# Shaping a minibinder for TsaE

The target is the tRNA threonylcarbamoyladenosine biosynthesis protein TsaE from a Clostridiales bacterium.

Target sequence: MRNNTLEKTMQTVLTADEKETELVGRKLGEKLRGGEVIALDGDLGAGKTIFTKGIAQGLGISAQILSPTFNIVREYAGRLKLYHFDFYRLSEAEELREIGFAEYLQPDAVVVIEWAELFPEVLPQQRISVHISYQKENETGRELLLCGEETFLENNL

Starting binder sequence: SALERLNELDEEFSELFSKYYPEPDPDVYREKAKEFEAAGFGEDGEFVQNENFKVSPEDRKKFSELRKEMKKTQREHRKELKAAQ

Folding the sequences together gives this model.
């Protein structure tokens, strides 16, 4: 049945530490083909930037990945262009419209968004979502809930 | 490119901010940065002194200049994005 269903799947990955969380990001980044939007959410300090560093590694980016603090977006060049957004400081979705956020959704670029859940109304329906949370009994461990098209989650991350 | 310039401006702004609010915990740092942005700038991008953000007159001018340049550069970047469409 062809409708609003996007053939999405969900995968849970448990990581023991930051290195493993970064590795999951790298494996995802190696699968990206351009045009993907990756929405990151989760607890404060859970590892959204660490996961983004992993994605960048999978794109062959050697530059240090820094979350934009006083700007909204940073750009990096690898085998694909990476736009790294952080919605944390924004007060309204209109700020994103003013900078032309929708124009960053290009077929030869990857868009990674930290704190994407703050403005879900600007996100495309077709996206990869990653929720990062703490594990109850492992202080350095994380639980990663990944949601997206089957082709990206195929063969487990 | 305009976006490369934005990266440089963000780093300069962050360094100046850290002079006044040195914070090793990145999550606390983000909270302080959000408060600073909300309370420290007027409509035109000029820094507005208040009780919570006491910054030297010289550095207030620097913050104002950086913010204005960031806004200008963001507009230039948006024009570049549209032209590439």

Every structure and every effect on binding described here is computed rather than measured.

## N7L+D27N+Q74K

The binder's Asn7, in helix 1, grazes the target's Val73, Arg74 and Glu75. Its Asp27, in helix 2, touches Leu44 and hydrogen-bonds to the Gly45 backbone, while its Gln74, in helix 3, touches Ile99 and hydrogen-bonds to Tyr104. How does this candidate compare with the starting template on predicted binding?

It falls far behind. The binder cannot be placed reliably on the target, so no contacts are available to explain the loss.

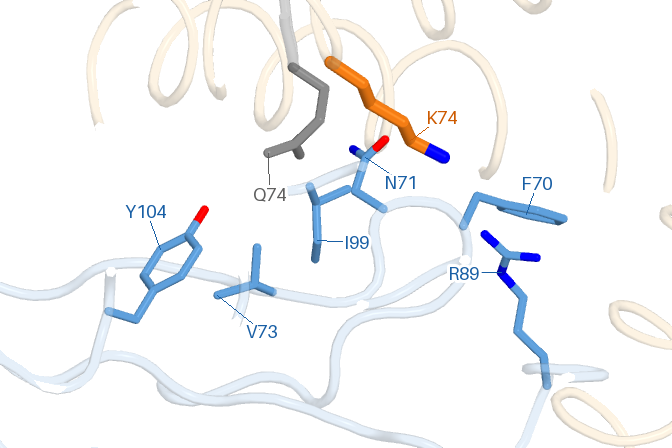
Q74K near the target's Ile99 and Tyr104, with the old side chain gray, the new one orange and target residues blue. In every panel, a dashed line is a polar contact in that particular model; the text goes by what most predictions agree on, which may be fewer bonds.

## R30K

The binder's Arg30, in helix 2, forms salt bridges with the target's Asp86 and Glu114 and rests against Tyr88. Does lysine reduce the predicted affinity?

No, it raises it, and this becomes the template. Lys30 keeps the same partners, so the contacts offer little explanation. Its compact charged tip may fit between the acids more comfortably.

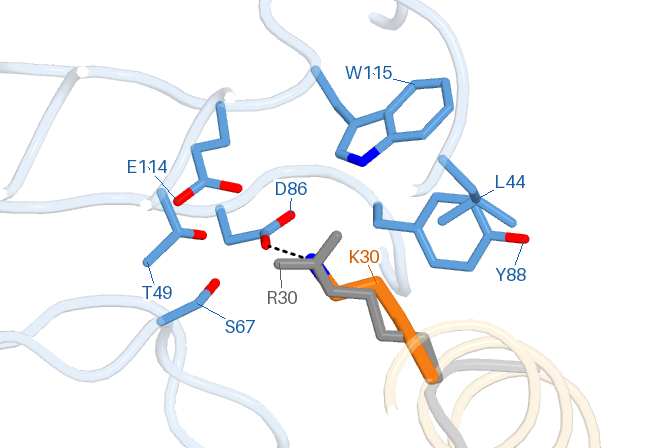
R30K with the target's Asp86, Tyr88 and Glu114.

## S14I

The binder's Ser14, in helix 1, lies against the target's Phe70. What happens to predicted binding with isoleucine?

It likely stays put, and the template stands. Ile14 reaches Thr69 as well as Phe70, but the extra nonpolar contact apparently adds little.

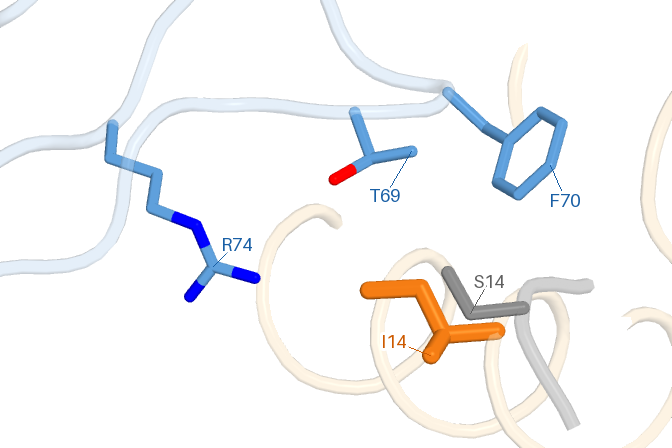
S14I beside the target's Thr69 and Phe70.

## K82D

The binder's Lys82, in helix 3, forms a salt bridge with the target's Glu103. How does aspartate stack up against the template?

It comes in behind on predicted binding. Asp82 makes no lasting contact, and the binder's Arg78 also loses its bridge to Glu103. Replacing an opposite charge with a like one probably loosens this end of the helix.

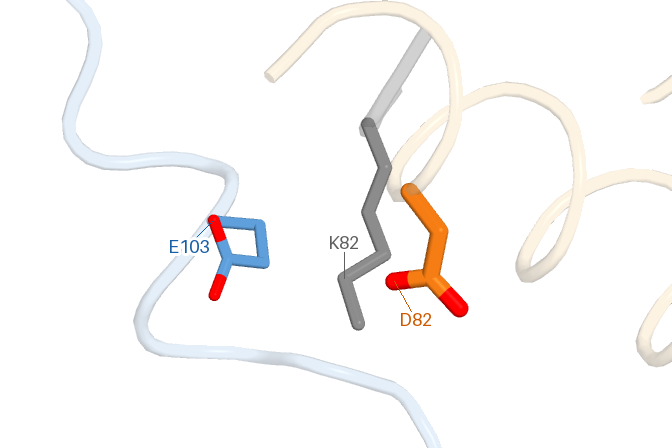
K82D near the target's Glu103.

## D27E+K30Y+Q74W

The binder's Asp27 holds the target's Leu44 and Gly45, its Lys30 pairs with Asp86 and Glu114, and its Gln74 bonds to Tyr104. Do these mutations reduce the modelled affinity?

Yes, sharply, so they are dropped. Glu27 keeps only Leu44, Tyr30 leans on Leu44 and Tyr88 without salt bridges, and Trp74 touches Val73 and Ile99 without the hydrogen bond. Nonpolar contact seems a poor trade for these polar interactions, though no mutation is isolated.

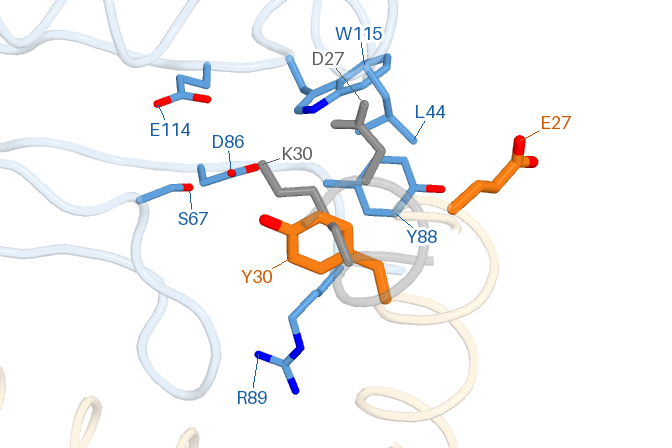
K30Y and D27E among the target's Leu44, Asp86, Tyr88 and Glu114.

## L3M

The binder's Leu3, near the start of helix 1, touches Glu75 on a target strand. What happens to predicted binding with methionine?

It likely goes up, and Met3 joins the template. It touches both Arg74 and Glu75, perhaps because an unbranched, flexible side chain can stretch along the strand.

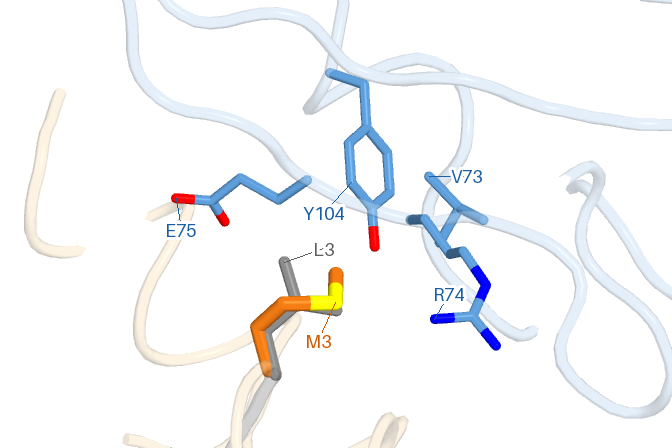
L3M beside the target's Val73, Arg74 and Glu75.

## S14I with Met3 present

In the updated template, the binder's Ser14 still meets the target's Phe70. How does isoleucine compare now?

Predicted binding is roughly level, so serine stays. Ile14 again adds contact with Thr69, and the repeated result suggests that this position tolerates bulk without rewarding it.

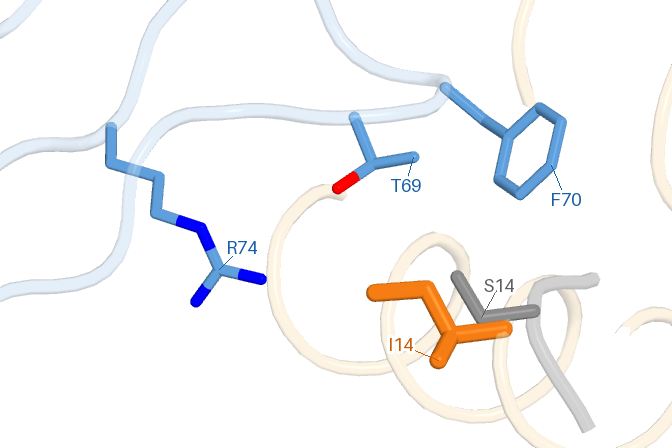
S14I with the target's Thr69, Phe70 and Arg74.

## H77N

The binder's His77, in helix 3, lies against the target's Tyr104 and hydrogen-bonds to it. Does asparagine reduce the predicted affinity?

No, it leaves it about as is, and histidine is retained. Asn77 gives up the close packing but keeps the hydrogen bond, which may be what matters here. Small contact gains elsewhere could also compensate.

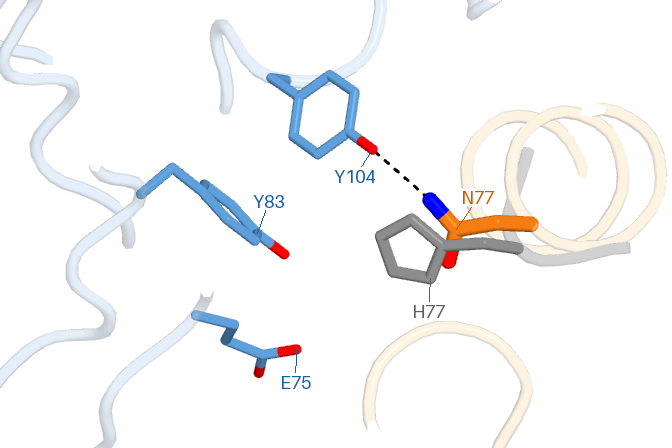
H77N near the target's Tyr104.

## F13K+F36W+R78T

The binder's Phe13, in helix 1, rests on the target's Phe70, which its Phe36, in helix 2, only brushes. Its Arg78, in helix 3, bonds to the Arg97 backbone and covers Ile99 and Gly100. What happens to predicted binding?

It likely goes down, leaving the template unchanged. Lys13 still touches Phe70, Trp36 makes no lasting contact, and Thr78 engages only Ile99, including its backbone. Threonine's short reach and a charge beside Phe70 are both plausible costs.

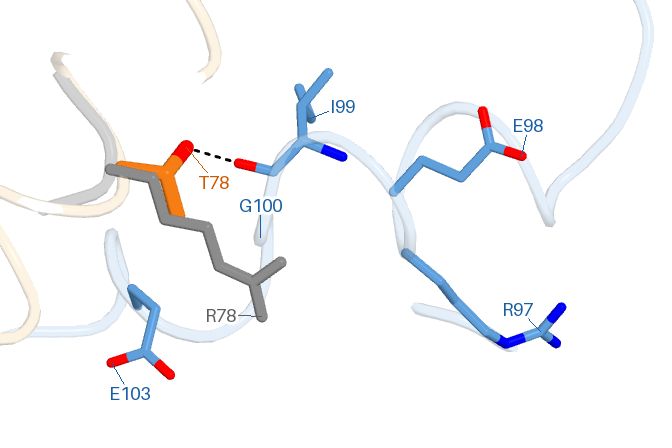
R78T along the target's Arg97, Glu98, Ile99 and Gly100.

## K34M+E37R+R67Q

In helix 2, the binder's Lys34 lies against the target's Tyr88 and Arg89 and bonds to the Tyr88 backbone, while Glu37 touches Phe70 and pairs with Arg89. The binder's Arg67, in helix 3, sits near that same positive Arg89. How does the candidate stack up?

It trails the template on predicted binding. Met34 adds contact with Asp86 but loses the hydrogen bond. Arg37 stays on Phe70 and trades the salt bridge for a bond to the Thr69 backbone. Gln67 leaves the interface, and any relief from repulsion apparently fails to cover the losses.

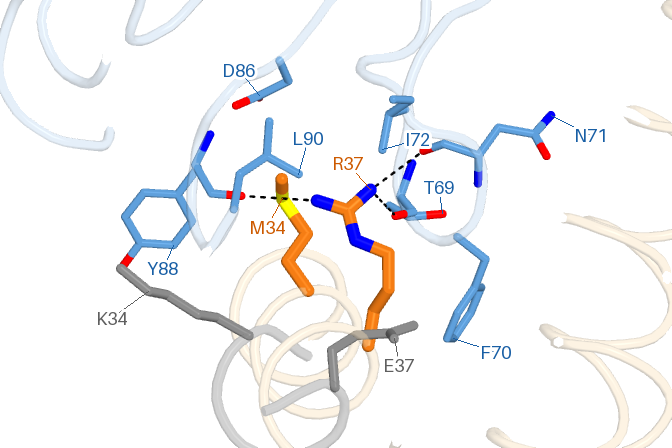
E37R and K34M near the target's Thr69, Phe70, Asp86 and Tyr88.

## M3I+L6V+F13Y+E37K

In helix 1, the binder's Met3 spans the target's Arg74 and Glu75, Leu6 shares a backbone hydrogen bond with Asn71, and Phe13 meets Phe70. The binder's Glu37 touches Phe70 and pairs with Arg89. Do these mutations reduce the predicted affinity?

Yes, by a wide margin, and none is kept. Ile3 loses Arg74, Val6 touches Asn71 without the bond, and Tyr13 stays on Phe70. Lys37 pairs with Glu95 but leaves Phe70 and brings positive charge against Arg89, which may account for part of the drop.

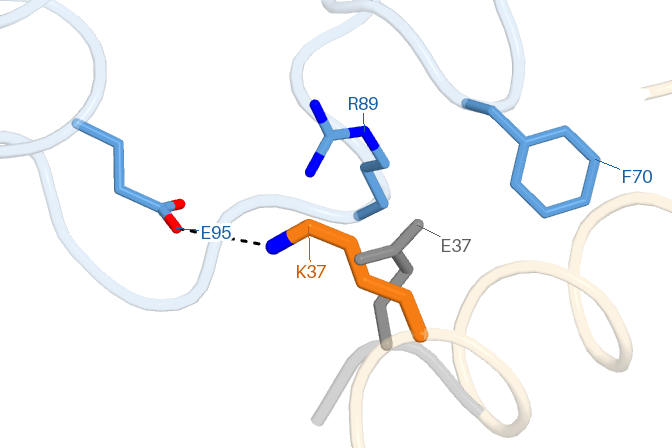
E37K among the target's Phe70, Arg89 and Glu95.

## D27N

The binder's Asp27 touches Leu44 and bonds to the Gly45 backbone in a target loop. What happens to predicted binding with asparagine?

It likely stays put, and aspartate remains. Asn27 preserves both interactions, so the charge appears dispensable. This points toward N7L or Q74K as the trouble in the first candidate, although that template was different.

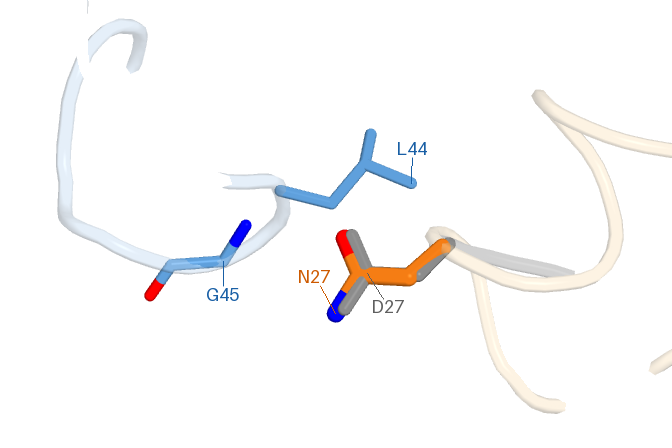
D27N beside the target's Leu44 and Gly45.

## M3L+D10E+K34S+F53Y

The binder's Asp10, in helix 1, bonds to the backbone of the target's Phe70 and Asn71 and pairs with Arg74. Its Met3 spans Arg74 and Glu75, its Lys34 bonds to Tyr88, and its loop residue Phe53 has no regular partner. How does this candidate compare?

It lands far behind the template on predicted binding. The longer Glu10 makes more contact with the target loop but loses the salt bridge. Leu3 trades Arg74 for Tyr83, Ser34 loses its hydrogen bond, and Tyr53 remains unengaged. Reversing the helpful L3M probably contributes, along with the lost polar interactions.

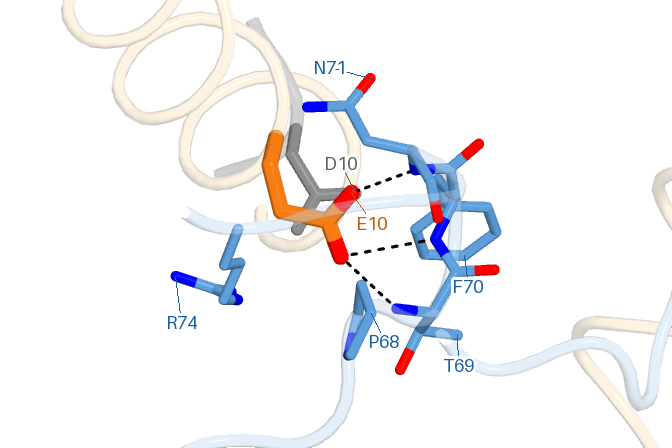
D10E with the target's Thr69, Phe70, Asn71 and Arg74.

## L6F+K30R+Q85L

The binder's Leu6 shares a backbone bond with the target's Asn71, its Lys30 pairs with Asp86 and Glu114, and its terminal Gln85 hydrogen-bonds to Glu103. Do these mutations reduce the modelled affinity?

Yes, greatly, so the template stands. Phe6 keeps its bond and leans on Asn71, while Leu85 lets go of Glu103. Arg30 retains the salt bridges and adds a bond to Ser67, but the binder's Lys34 loses Tyr88. The result fits the earlier preference for lysine at 30 without isolating it.

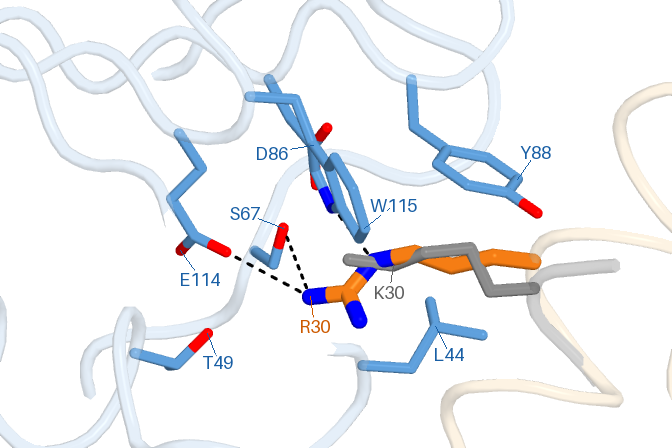
K30R among the target's Ser67, Asp86, Tyr88 and Glu114.

## M3I+L6D+Q85M

The binder's Met3 lies along the target's Arg74 and Glu75, its Leu6 bonds to Asn71, and its Gln85 bonds to Glu103. What happens to predicted binding?

It likely goes down, and these mutations are dropped. Ile3 again misses Arg74, Asp6 keeps the backbone bond, and Met85 touches Glu103 without hydrogen-bonding. The shorter reach at position 3 may contribute, as may aspartate's weak preference for helices.

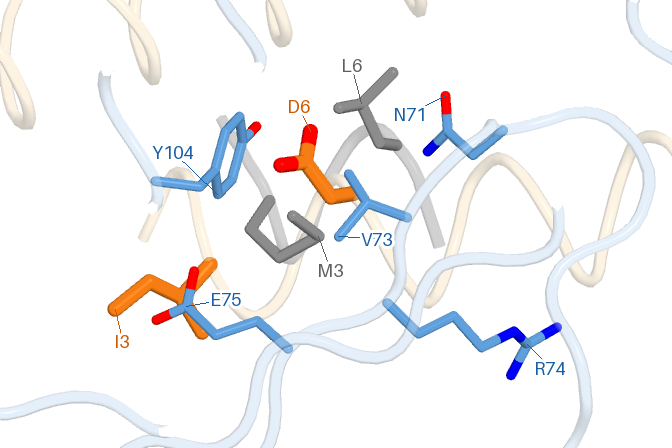
M3I and L6D near the target's Asn71, Arg74 and Glu75.

## N7E+D27E+E37F+K54E

The binder's Asn7 brushes the target's Asn71 and Arg74, its Asp27 holds Leu44 and Gly45, and its Glu37 touches Phe70 and pairs with Arg89. Its loop residue Lys54 makes no lasting contact. How does the candidate stack up?

It moves ahead on predicted binding and becomes the template. Phe37 rests against Phe70 and Arg89, and the binder's Arg67 gains a salt bridge with Glu95. Glu7 stays peripheral, Glu27 keeps its neighbors without the hydrogen bond, and Glu54 remains unengaged. An aromatic ring suits both a phenylalanine and an arginine, making E37F a plausible but unproven source of the gain.

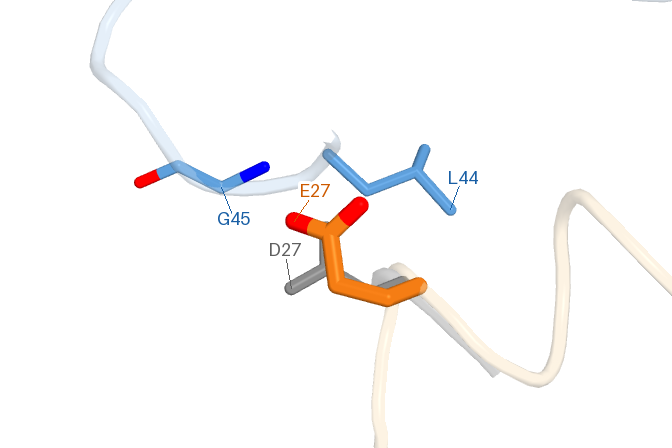
D27E beside the target's Leu44 and Gly45.

## E4K+F13M+E27D

The binder's Glu4, in helix 1, has no regular target partner, its Phe13 meets Phe70, and its Glu27 touches Leu44 and Gly45. Do these mutations reduce the predicted affinity?

No, they raise it, and all are carried forward. Lys4 stays unengaged, Met13 keeps Phe70, and Asp27 touches only Leu44, while the binder's Met70 regains contact with Asn71. Methionine may mold itself better around the target's ring, but the contacts do not settle the cause.

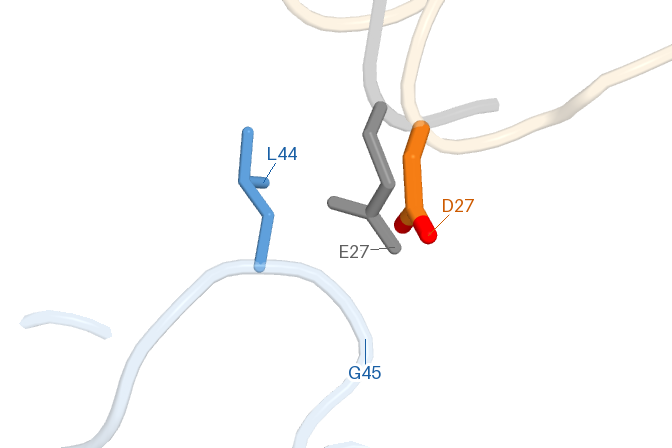
E27D near the target's Leu44 and Gly45.

## The resulting design

That last candidate is the best overall, with a confidently modelled interface and far better predicted binding than the start. It carries L3M+E4K+N7E+F13M+R30K+E37F+K54E, with position 27 back at aspartate.

Final sequence: SAMKRLEELDEEMSELFSKYYPEPDPDVYKEKAKEFFAAGFGEDGEFVQNENFEVSPEDRKKFSELRKEMKKTQREHRKELKAAQ

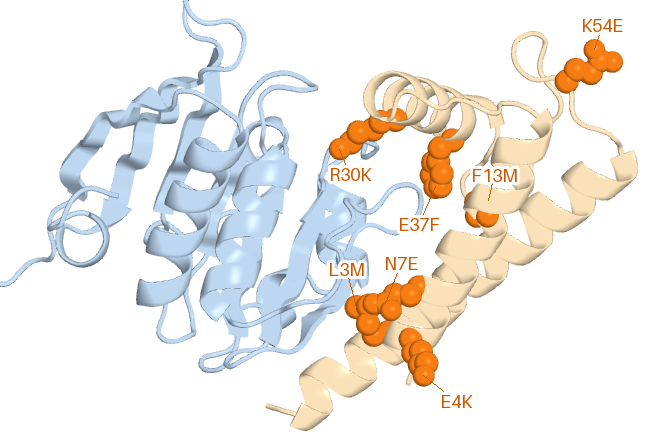
The final complex, with the target pale blue, the binder pale orange and side chains that differ from the start shown as orange spheres.

## What TsaE asks of a binder

The predictions favor a nonpolar cradle for the target's Phe70, supplied by the binder's Met13, Phe17, Ala33, Phe37 and Met70. Beside it, the short acid Asp10 holds the target's loop backbone and Arg74, while flexible Met3 extends along the strand.

In helix 2, they favor lysine at 30 for the target's Asp86 and Glu114, and Lys34 alongside Tyr88 and Arg89. In helix 3, they favor hydrogen-bonding side chains at 74 and 77 for the target's Tyr104, Leu81 against that ring, and long positive side chains at 78 and 82 near Glu103. The clearest evidence supports Met3, Lys30 and Lys82, each tested by a single mutation.

Isoleucine at 14 and asparagine at 27 or 77 make little predicted difference. The predictions argue against an acid at 82 and, less certainly because the mutations came in groups, against branched residues at 3, positive charge at 37, and replacements that sacrifice the polar interactions at 10, 30, 34 or 74.